# Mutating a nanobody against an Azospirillum ribbon-helix-helix protein

The surface this nanobody covers is mostly helical, with acidic side chains and serines lying beside a hydrophobic patch and a short loop. It belongs to a ribbon-helix-helix domain-containing protein from Azospirillum.

Target sequence: MVWPSVASRTIPLTDRRAKLRLEMAIWSGLDEISKKEERPVRDLCQEVDSSRPSTIPLTSAIRSYVLDYFRQTGAR

Starting nanobody (VHH): QVQLQESGGGLVQAGGSLRLSCAAAGRTSGIRVFGWFRQAPGKEREFVGTMAWILRITYYADSVKGRFIISRDNAKNTVYLQMNSLKPEDTAVYYCAAIDPSIPSDEKFQYWGQGTQVTVSS

Computed backbone of the complex, before any changes:
């Protein structure tokens, strides 16, 4: 299976700067959420990072958050 | 600062349900995460679940998934832990905890409640 393009962004988190490699569709989703919620992408990533258990990688948690966000607008 | 107070603990038979509450007071506007932890006698404190306050996402330990549900009442600054299908293995002191990301800390969770005892009899 061929994946779409990926990109890296360096995101300042509370305790570190993280270089995150995510699919362009996920970045676009984060940017859209950021505009709708009027919160910077860094704040979204920071809250995801703070709430996730250590057993779940940050990039996985971000993907789940983006997917759940847009599924909730259709299911709630 | 922030004070957390758990309530709702008690004795319940296996298969039963119990709802814990965690009321937050003080300078709560910076809190972004609430968490539930538990500690059984002679064991290390164990993660139960968390809720991102603004984003409203939740995470659960595998041992409680599908049985425990974290919810909130924003008007009361209160987080709940609904515990269903309780097992004797769920017996522990349950702690509420919180994170304000703007406050530097050696520990991830900066604020902790006193704990509430949950005992599940077989």
């Amino acid at each position: 299976m061929v994946w779409p393009s990926v990109a890296s962004r360096t995101i300042p988190l509370t305790d570190r700067r993280a270089k995150l490699r995510l699919e362009m569709a996920i970045w676009s989703g984060l940017d859209e959420i950021s505009k709708k919620e009027e919160r910077p992408v860094r704040d979204l990533c920071q809250e995801v990072d703070s709430s996730r258990p250590s057993t779940i990688p940050l990039t996985s948690a971000i993907r789940s958050y983006v997917l759940d966000y847009f599924r909730q607008t259709g299911a709630r | 600062q922030v004070q957390l107070q758990e309530s709702g603990g008690g004795l319940v038979q296996a298969g039963g349900s119990l709802r814990l509450s965690c009321a937050a007071a003080g300078r709560t506007s910076g809190i972004r995460v609430f968490g539930w932890f538990r500690q059984a006698p002679g064991k290390e404190r164990e993660f139960v679940g968390t809720m991102a306050w603004i984003l409203r996402i939740t995470y659960y330990a595998d041992s409680v998934k599908g049985r425990f549900i974290i919810s909130r009442d924003n008007a009361k600054n209160t987080v709940y832990l609904q515990m269903n299908s309780l097992k004797p293995e769920d017996t522990a002191v349950y702690y509420c905890a919180a994170i304000d990301p703007s406050i530097p800390s050696d520990e991830k969770f900066q604020y902790w409640g006193q704990g509430t005892q949950v005992t599940v009899s077989s």

All structures and binding effects here are computed rather than measured, and may be mistaken. Numbering runs sequentially along each chain, with no antibody scheme, and mutations always refer to the binder.

At the start, the backbone of binder Trp53, Ile54 and Leu55 in CDR2 hydrogen-bonds to target Glu47, while CDR1 and CDR3 both touch target Ser50. Each step mutates the running best, initially this design.

## Step 1: L55T/K108M

Would L55T/K108M be worth keeping? No, predicted binding declines sharply.

In CDR2, Leu55 rests against target Glu47 and Tyr65, while Lys108 in CDR3 hydrogen-bonds to the target backbone at Ser50 and Arg52. The variant cannot be placed reliably. Threonine offers less hydrophobic surface and methionine's side chain cannot donate those bonds, so either could be responsible.

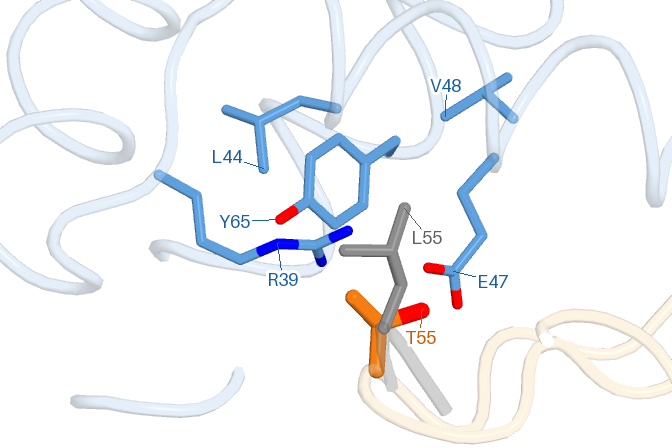
L55T is laid onto the earlier pose near target Glu47 and Tyr65, with the old side chain gray, the new one orange and target residues blue. Here and below, any dashes link polar atoms that lie close in one sampled model; the text counts only contacts that most of the models share.

## Step 2: W53V/I54R

Does W53V/I54R leave binding unchanged? No, modelled binding goes down.

Both CDR2 positions lose their backbone hydrogen bonds to target Glu47, and Val53 keeps no lasting contact. Arg54 lies against target Arg39 and Glu47 as isoleucine does, but its positive charge beside Arg39 may unsettle the loop.

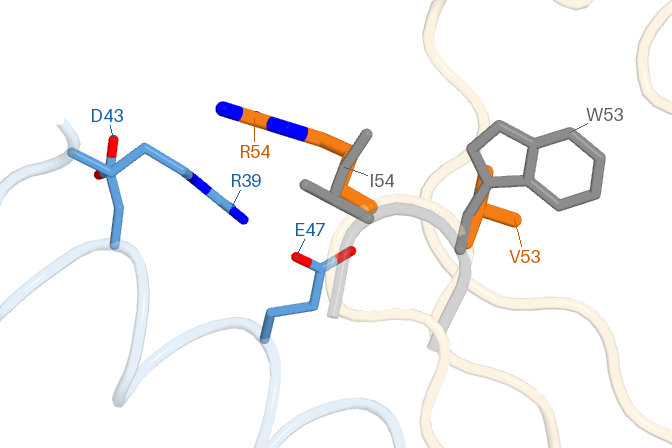
W53V/I54R is shown with target Arg39, Asp43 and Glu47.

## Step 3: A52Y/I57Q

Is binding increased, decreased or unchanged by A52Y/I57Q? Greatly decreased, the prediction says.

In CDR2, Ala52 sits against target Glu47, and Ile57 against target Val48 and Tyr65. No dependable pose emerges for the variant. Tyrosine may be too bulky for alanine's space, and glutamine may be too polar for the hydrophobic patch.

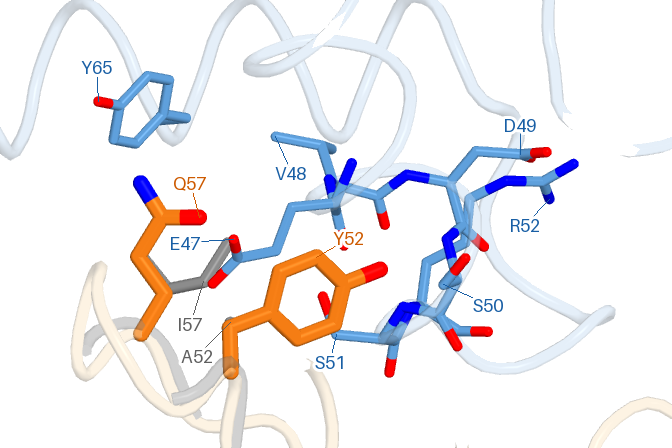
A52Y/I57Q is overlaid on the earlier pose near target Glu47, Val48 and Tyr65.

## Step 4: L55F/K108R

Does L55F/K108R give better affinity than the running best? Yes, far better predicted affinity, and both mutations are carried forward.

Where Leu55 touches target Glu47 and Tyr65, Phe55 also reaches target Ile33, Leu44, Val48 and Tyr69, keeping its backbone bond to Glu47. The ring appears to fill a hydrophobic pocket, though its effect is not separated from that of Arg108, which bonds to the target backbone at Ser50 and Ser51 instead of Ser50 and Arg52.

The pose shifts too. Binder Arg32 gains a salt bridge to target Asp43 and a hydrogen bond to target Gln46, while binder Phe47, Thr50 and Ile57 give up contacts.

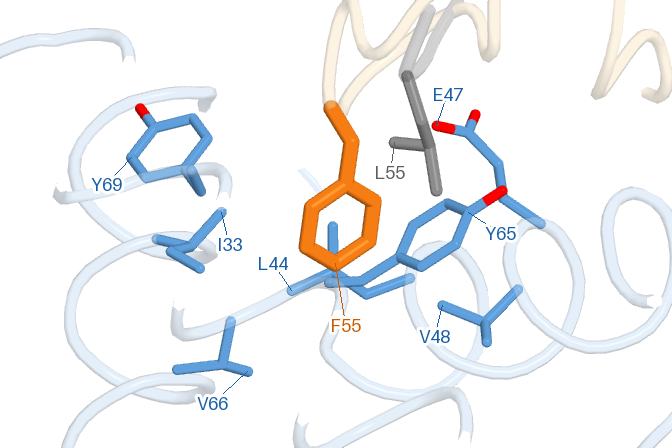
L55F is shown among target Ile33, Leu44, Val48, Tyr65 and Tyr69.

## Step 5: F34Y/I54R

Does F34Y/I54R strengthen the binder's hold? No, the computed hold is much weaker.

Phe34 in CDR1 has no stable target contact, whereas binder Ile54 now nestles among target Glu37, Arg39, Asp43, Leu44 and Glu47. The variant's placement is uncertain. Repulsion between binder Arg54 and target Arg39 is again plausible, but the added hydroxyl at 34 could also matter.

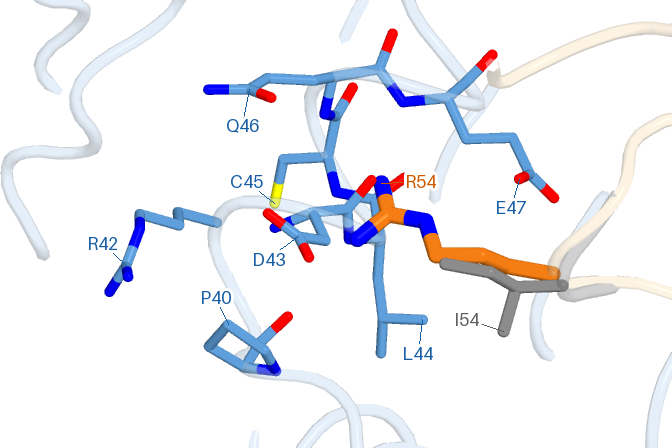
I54R is superimposed on the earlier pose near target Asp43, Leu44 and Glu47.

## Step 6: Y59I/I99V

What is the verdict on Y59I/I99V? Strongly detrimental to predicted binding.

Tyr59 in CDR2 only grazes target Tyr65, as Ile99 in CDR3 does target Ser50. Both side chains shrink, and the variant finds no trustworthy pose. Such light contacts do not explain so large a loss.

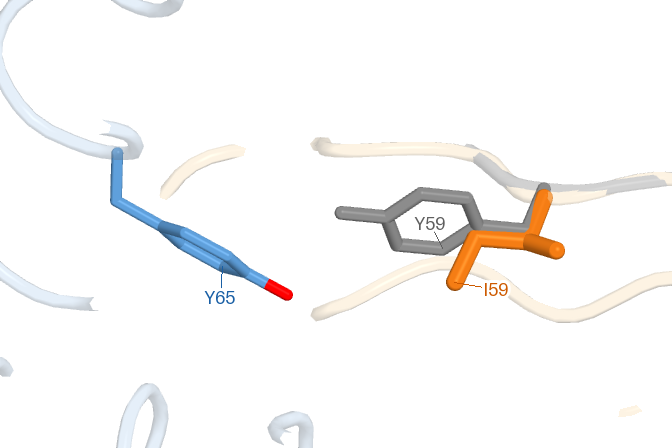
Y59I is laid onto the earlier pose beside target Tyr65.

## Step 7: V33I/S102Y

If V33I/S102Y were adopted, would it deserve to stay? No, expected binding falls steeply.

In CDR1, Ile33 keeps valine's contacts with target Ser50 and Ser51. In CDR3, Ser102 merely brushes target Thr14, whereas Tyr102 hydrogen-bonds to target Arg39 and Glu47 and lies against Asp43 and Gln46. However, the pose moves, and binder Arg32 loses its bonds to those last two residues. The tyrosine may be displacing a more useful neighbour.

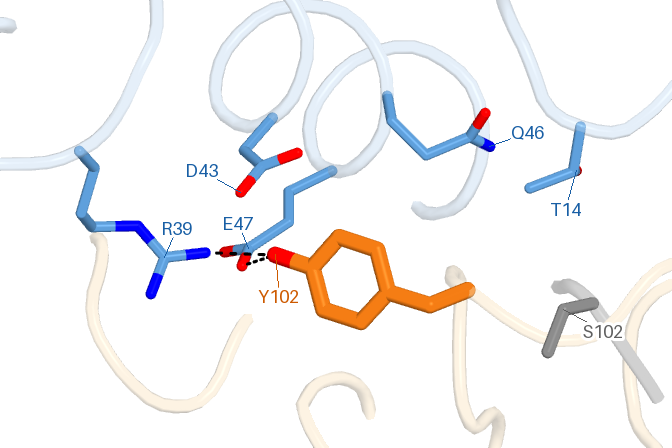
S102Y is shown with target Thr14, Arg39, Asp43, Gln46 and Glu47.

## Step 8: I54R/F55L

Does binding stay the same with I54R/F55L? No, it is predicted to drop a long way.

Binder Ile54 and Phe55 together cover target Leu44 and its surroundings, and the variant's contacts cannot be modelled with confidence. It probably suffers from removing the ring from the pocket, from placing a positive charge near target Arg39, or from both.

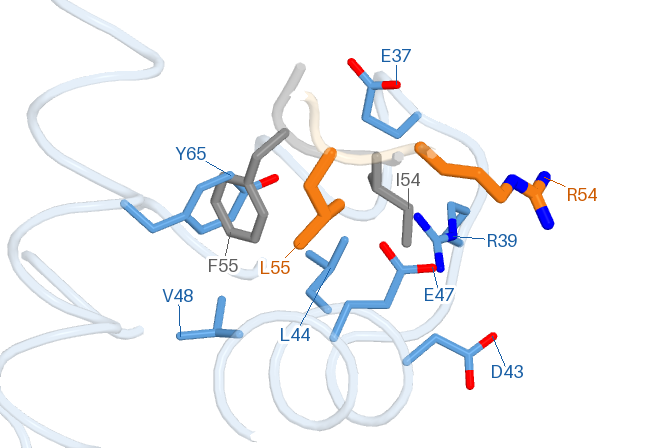
I54R/F55L appears with target Arg39, Leu44, Glu47 and Tyr65.

## Step 9: Y59F/S102T

Does Y59F/S102T increase binding, decrease it or leave it alone? It decreases computed binding severely.

Binder Tyr59, just touching target Tyr65, loses a hydroxyl, and binder Ser102, just touching target Thr14, gains a methyl. These conservative changes leave no reliable pose, a result the old contacts cannot account for.

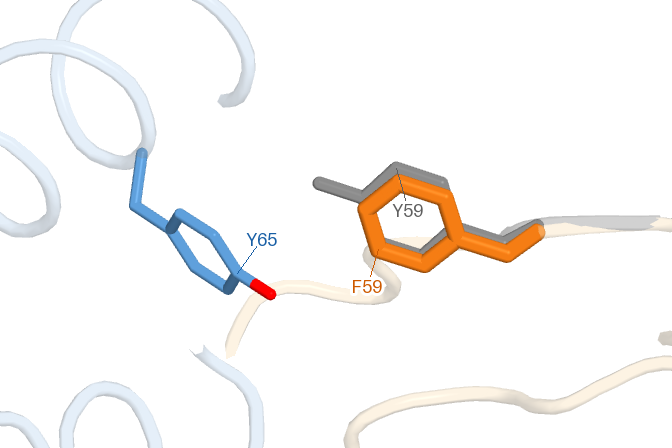
Y59F is overlaid on the earlier pose beside target Tyr65.

## Step 10: R32Q/W53Y

Does R32Q/W53Y beat the running best on affinity? No, predicted affinity is poorer.

Binder Tyr53 preserves the backbone bond to target Glu47. In CDR1, Gln32 still touches target Gln46 and Glu47 but lacks arginine's salt bridge to Asp43 and hydrogen bond to Gln46. That loss may outweigh a new contact between binder Pro101 and target Gln46.

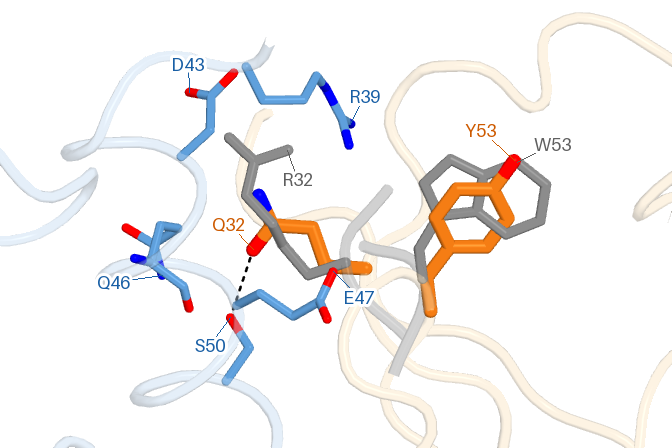
R32Q/W53Y is shown with target Asp43, Gln46 and Glu47.

## Step 11: R32Y/S102H

Does R32Y/S102H tighten the grip on the target? Yes, modelled binding is far stronger, and both mutations join the running best.

Binder Tyr32 lies across target Asp43, Gln46 and Glu47 without a salt bridge, so that bridge appears dispensable. The ring may help by removing a positive charge near target Arg39 while still covering Asp43, which glutamine fails to reach. In CDR3, His102 rests more fully on target Thr14 than serine does, and binder Pro101 picks up target Gln46. Either mutation could supply the gain.

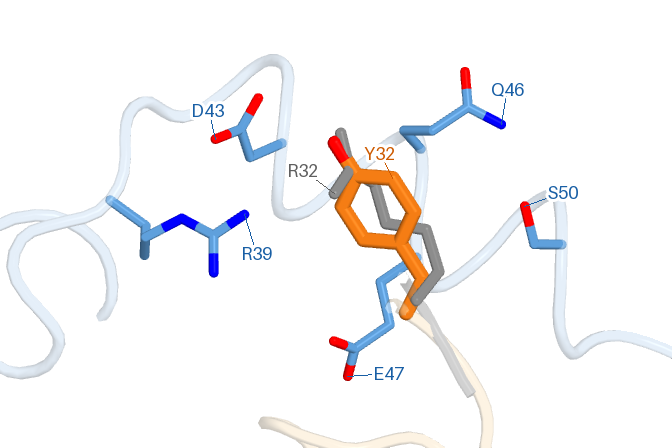
R32Y appears with target Arg39, Asp43, Gln46 and Glu47.

## Step 12: I54G/F55L

What is the verdict on I54G/F55L? Very harmful to expected binding.

Both positions keep their backbone bonds to target Glu47. But binder Gly54 loses all of isoleucine's packing, and binder Leu55 falls short of target Ile33, Leu44 and Tyr69. Binder Tyr59 also loses the hydrogen bond it now makes to target Tyr65 in the running best. The backbone bonds seem insufficient without hydrophobic bulk around them.

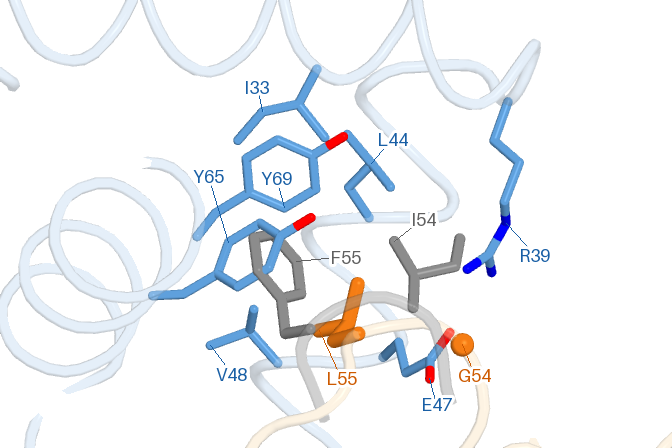
I54G/F55L is shown among target Ile33, Leu44, Glu47 and Tyr69.

## Step 13: A52D/Y59W

Is A52D/Y59W worth adopting? No, predicted binding declines heavily.

Binder Ala52 touches target Glu47, so aspartate would probably bring two negative charges together. Binder Tyr59 leans on target Pro53 and hydrogen-bonds to target Tyr65, an arrangement tryptophan may not reproduce. With no credible pose for the variant, both explanations are tentative.

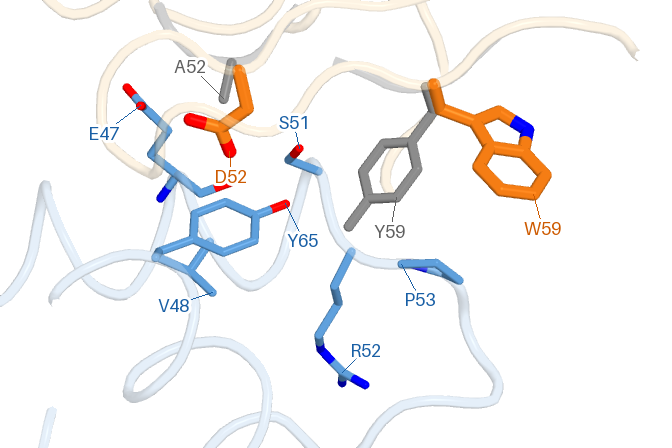
A52D/Y59W is laid onto the earlier pose near target Glu47, Pro53 and Tyr65.

## Step 14: F55L/Y59N

Does F55L/Y59N leave binding where it is? No, computed binding goes far down.

The pose shifts, and binder Leu55 retains target Glu47, Tyr65 and Tyr69 but loses Ile33, Leu44 and Val48. Binder Asn59 has no persistent contact to replace those of tyrosine. Both smaller side chains seem to lack the reach of the rings.

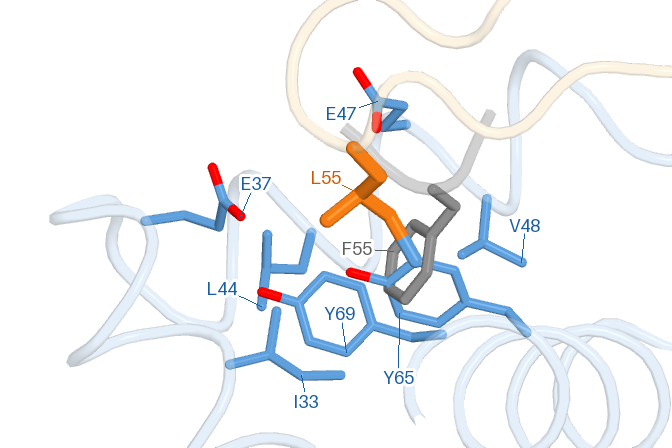
F55L appears among target Ile33, Leu44, Val48, Tyr65 and Tyr69.

## Step 15: Y32H/I54Y

Is binding higher, lower or unchanged with Y32H/I54Y? Much lower, as modelled.

Binder His32 keeps target Glu47 but loses Asp43 and Gln46. Binder Tyr54 retains its backbone bond, yet its packing narrows to target Arg39. Nearby, binder Trp53 loses its bond to target Glu47, and binder Phe55 slips off target Val48 and Tyr69, suggesting that a ring at 54 may unseat CDR2.

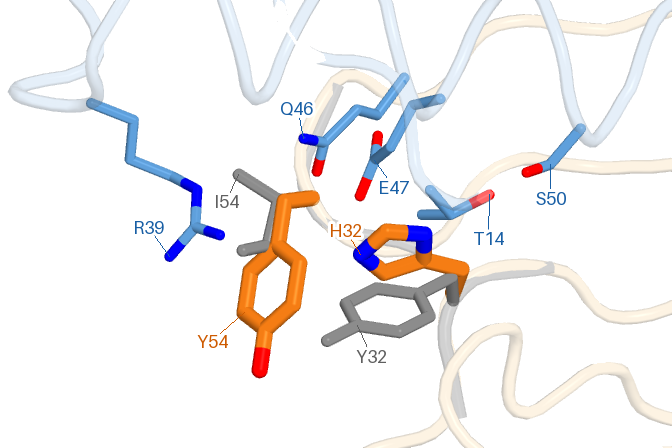
Y32H/I54Y is shown near target Arg39, Gln46 and Glu47, with the old binder laid onto the new pose.

## Step 16: R56I/Y59I

Does R56I/Y59I improve on the running best's affinity? No, expected affinity is far poorer.

Arg56 in CDR2 only skims target Gln72, and the variant has no well-defined pose. Isoleucine at 59 cannot make tyrosine's hydrogen bond to target Tyr65. That may be only part of the cause, since the Y59I variant in step 6 also fares badly with no such bond to lose.

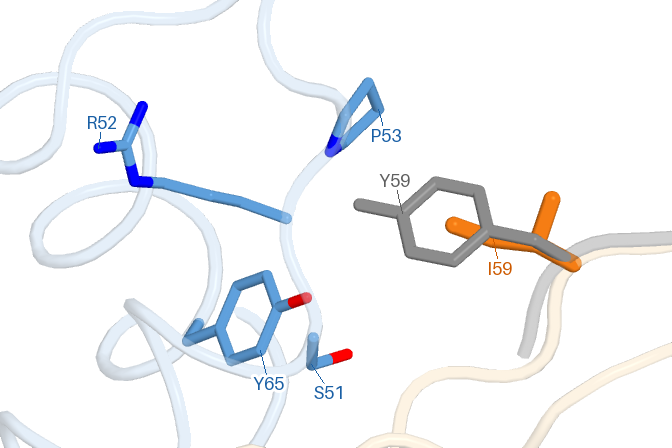
Y59I is superimposed on the earlier pose near target Pro53 and Tyr65.

## Step 17: S29D/R56G

Does S29D/R56G strengthen binding? No, it is predicted to get much weaker.

Before and after, position 29 in CDR1 scarcely meets target Arg39, and binder position 56 scarcely meets target Gln72. The contacts offer no explanation, although glycine might loosen the loop beside binder Phe55.

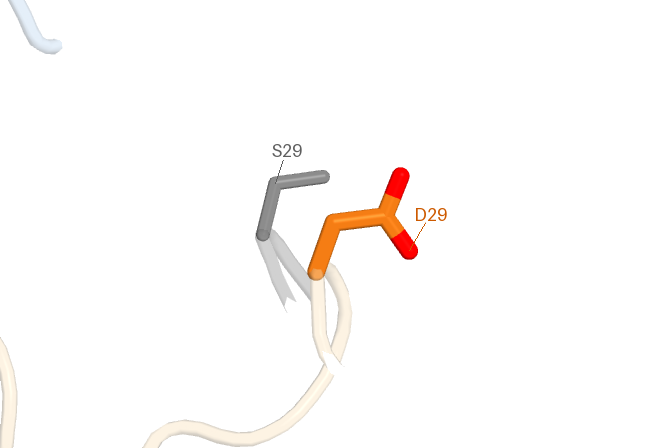
S29D is shown with no target residue close enough to draw.

## Step 18: S29Q/R56S

What is the verdict on S29Q/R56S? Highly detrimental in the prediction.

Binder Ser29 and Arg56 make only glancing contacts with target Arg39 and Gln72, yet the variant cannot be positioned with any certainty. An indirect effect on loop shape is possible, but the two positions again change together and the cause stays open.

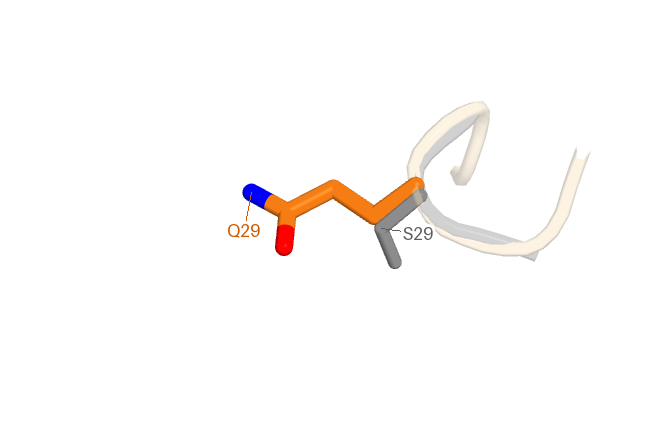
S29Q is overlaid on the earlier pose, with no target residue near enough to draw.

## Step 19: Y32H/P101R

Would Y32H/P101R be worth keeping? No, modelled binding drops sharply.

Binder His32 gains a hydrogen bond to target Ser50 but again loses Asp43 and Gln46. In CDR3, Pro101 sits against target Thr14 and Gln46, whereas Arg101 hardly reaches Thr14. The pose shifts, costing binder Trp53 its bond to target Glu47 and binder Ile54 its contacts with target Glu37 and Leu44. The flanking loops may therefore help seat CDR2.

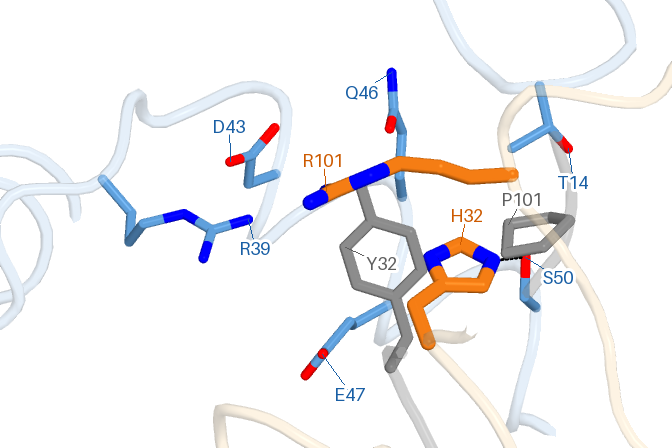
Y32H/P101R appears with target Thr14, Asp43, Gln46 and Ser50.

## The final design

The overall best is the design from step 11, which carries R32Y/L55F/S102H/K108R. It is predicted to bind far better than the start, and its interface is modelled with confidence.

Final sequence: QVQLQESGGGLVQAGGSLRLSCAAAGRTSGIYVFGWFRQAPGKEREFVGTMAWIFRITYYADSVKGRFIISRDNAKNTVYLQMNSLKPEDTAVYYCAAIDPHIPSDERFQYWGQGTQVTVSS

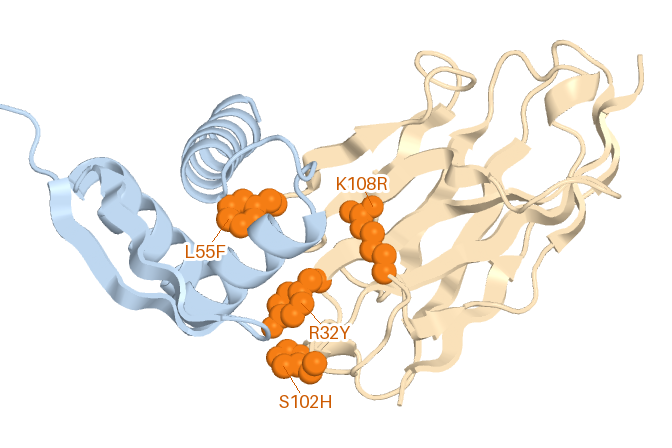
The whole final complex shows the target in pale blue and the binder in pale orange, with the R32Y/L55F/S102H/K108R side chains as orange spheres.

## What this target wants from a binder

The predictions favor an interface centred on CDR2, with the backbone of binder positions 53 to 55 hydrogen-bonded to target Glu47. They favor phenylalanine at 55, filling the pocket of target Ile33, Leu44, Val48, Tyr65 and Tyr69. Around it, the preferred binder has a small alanine at 52, hydrophobic isoleucines at 54 and 57, and tyrosine at 59 reaching target Pro53 and Tyr65.

On the flanks, they favor a neutral ring, binder Tyr32, across target Asp43, Gln46 and Glu47. In CDR3, Pro101 and His102 cover target Thr14, and Arg108 donates a hydrogen bond to the backbone of target Ser50.

They argue against arginine, glycine or tyrosine at binder position 54, smaller side chains at 55, bulk or negative charge at 52, and glutamine or histidine at 32. Replacing binder Tyr59, or Ser29 and Arg56 together, also looks risky even where contacts are light. Because every step changes two residues, these preferences are inferred from pairs, and are firmest where a position is tested with several different partners.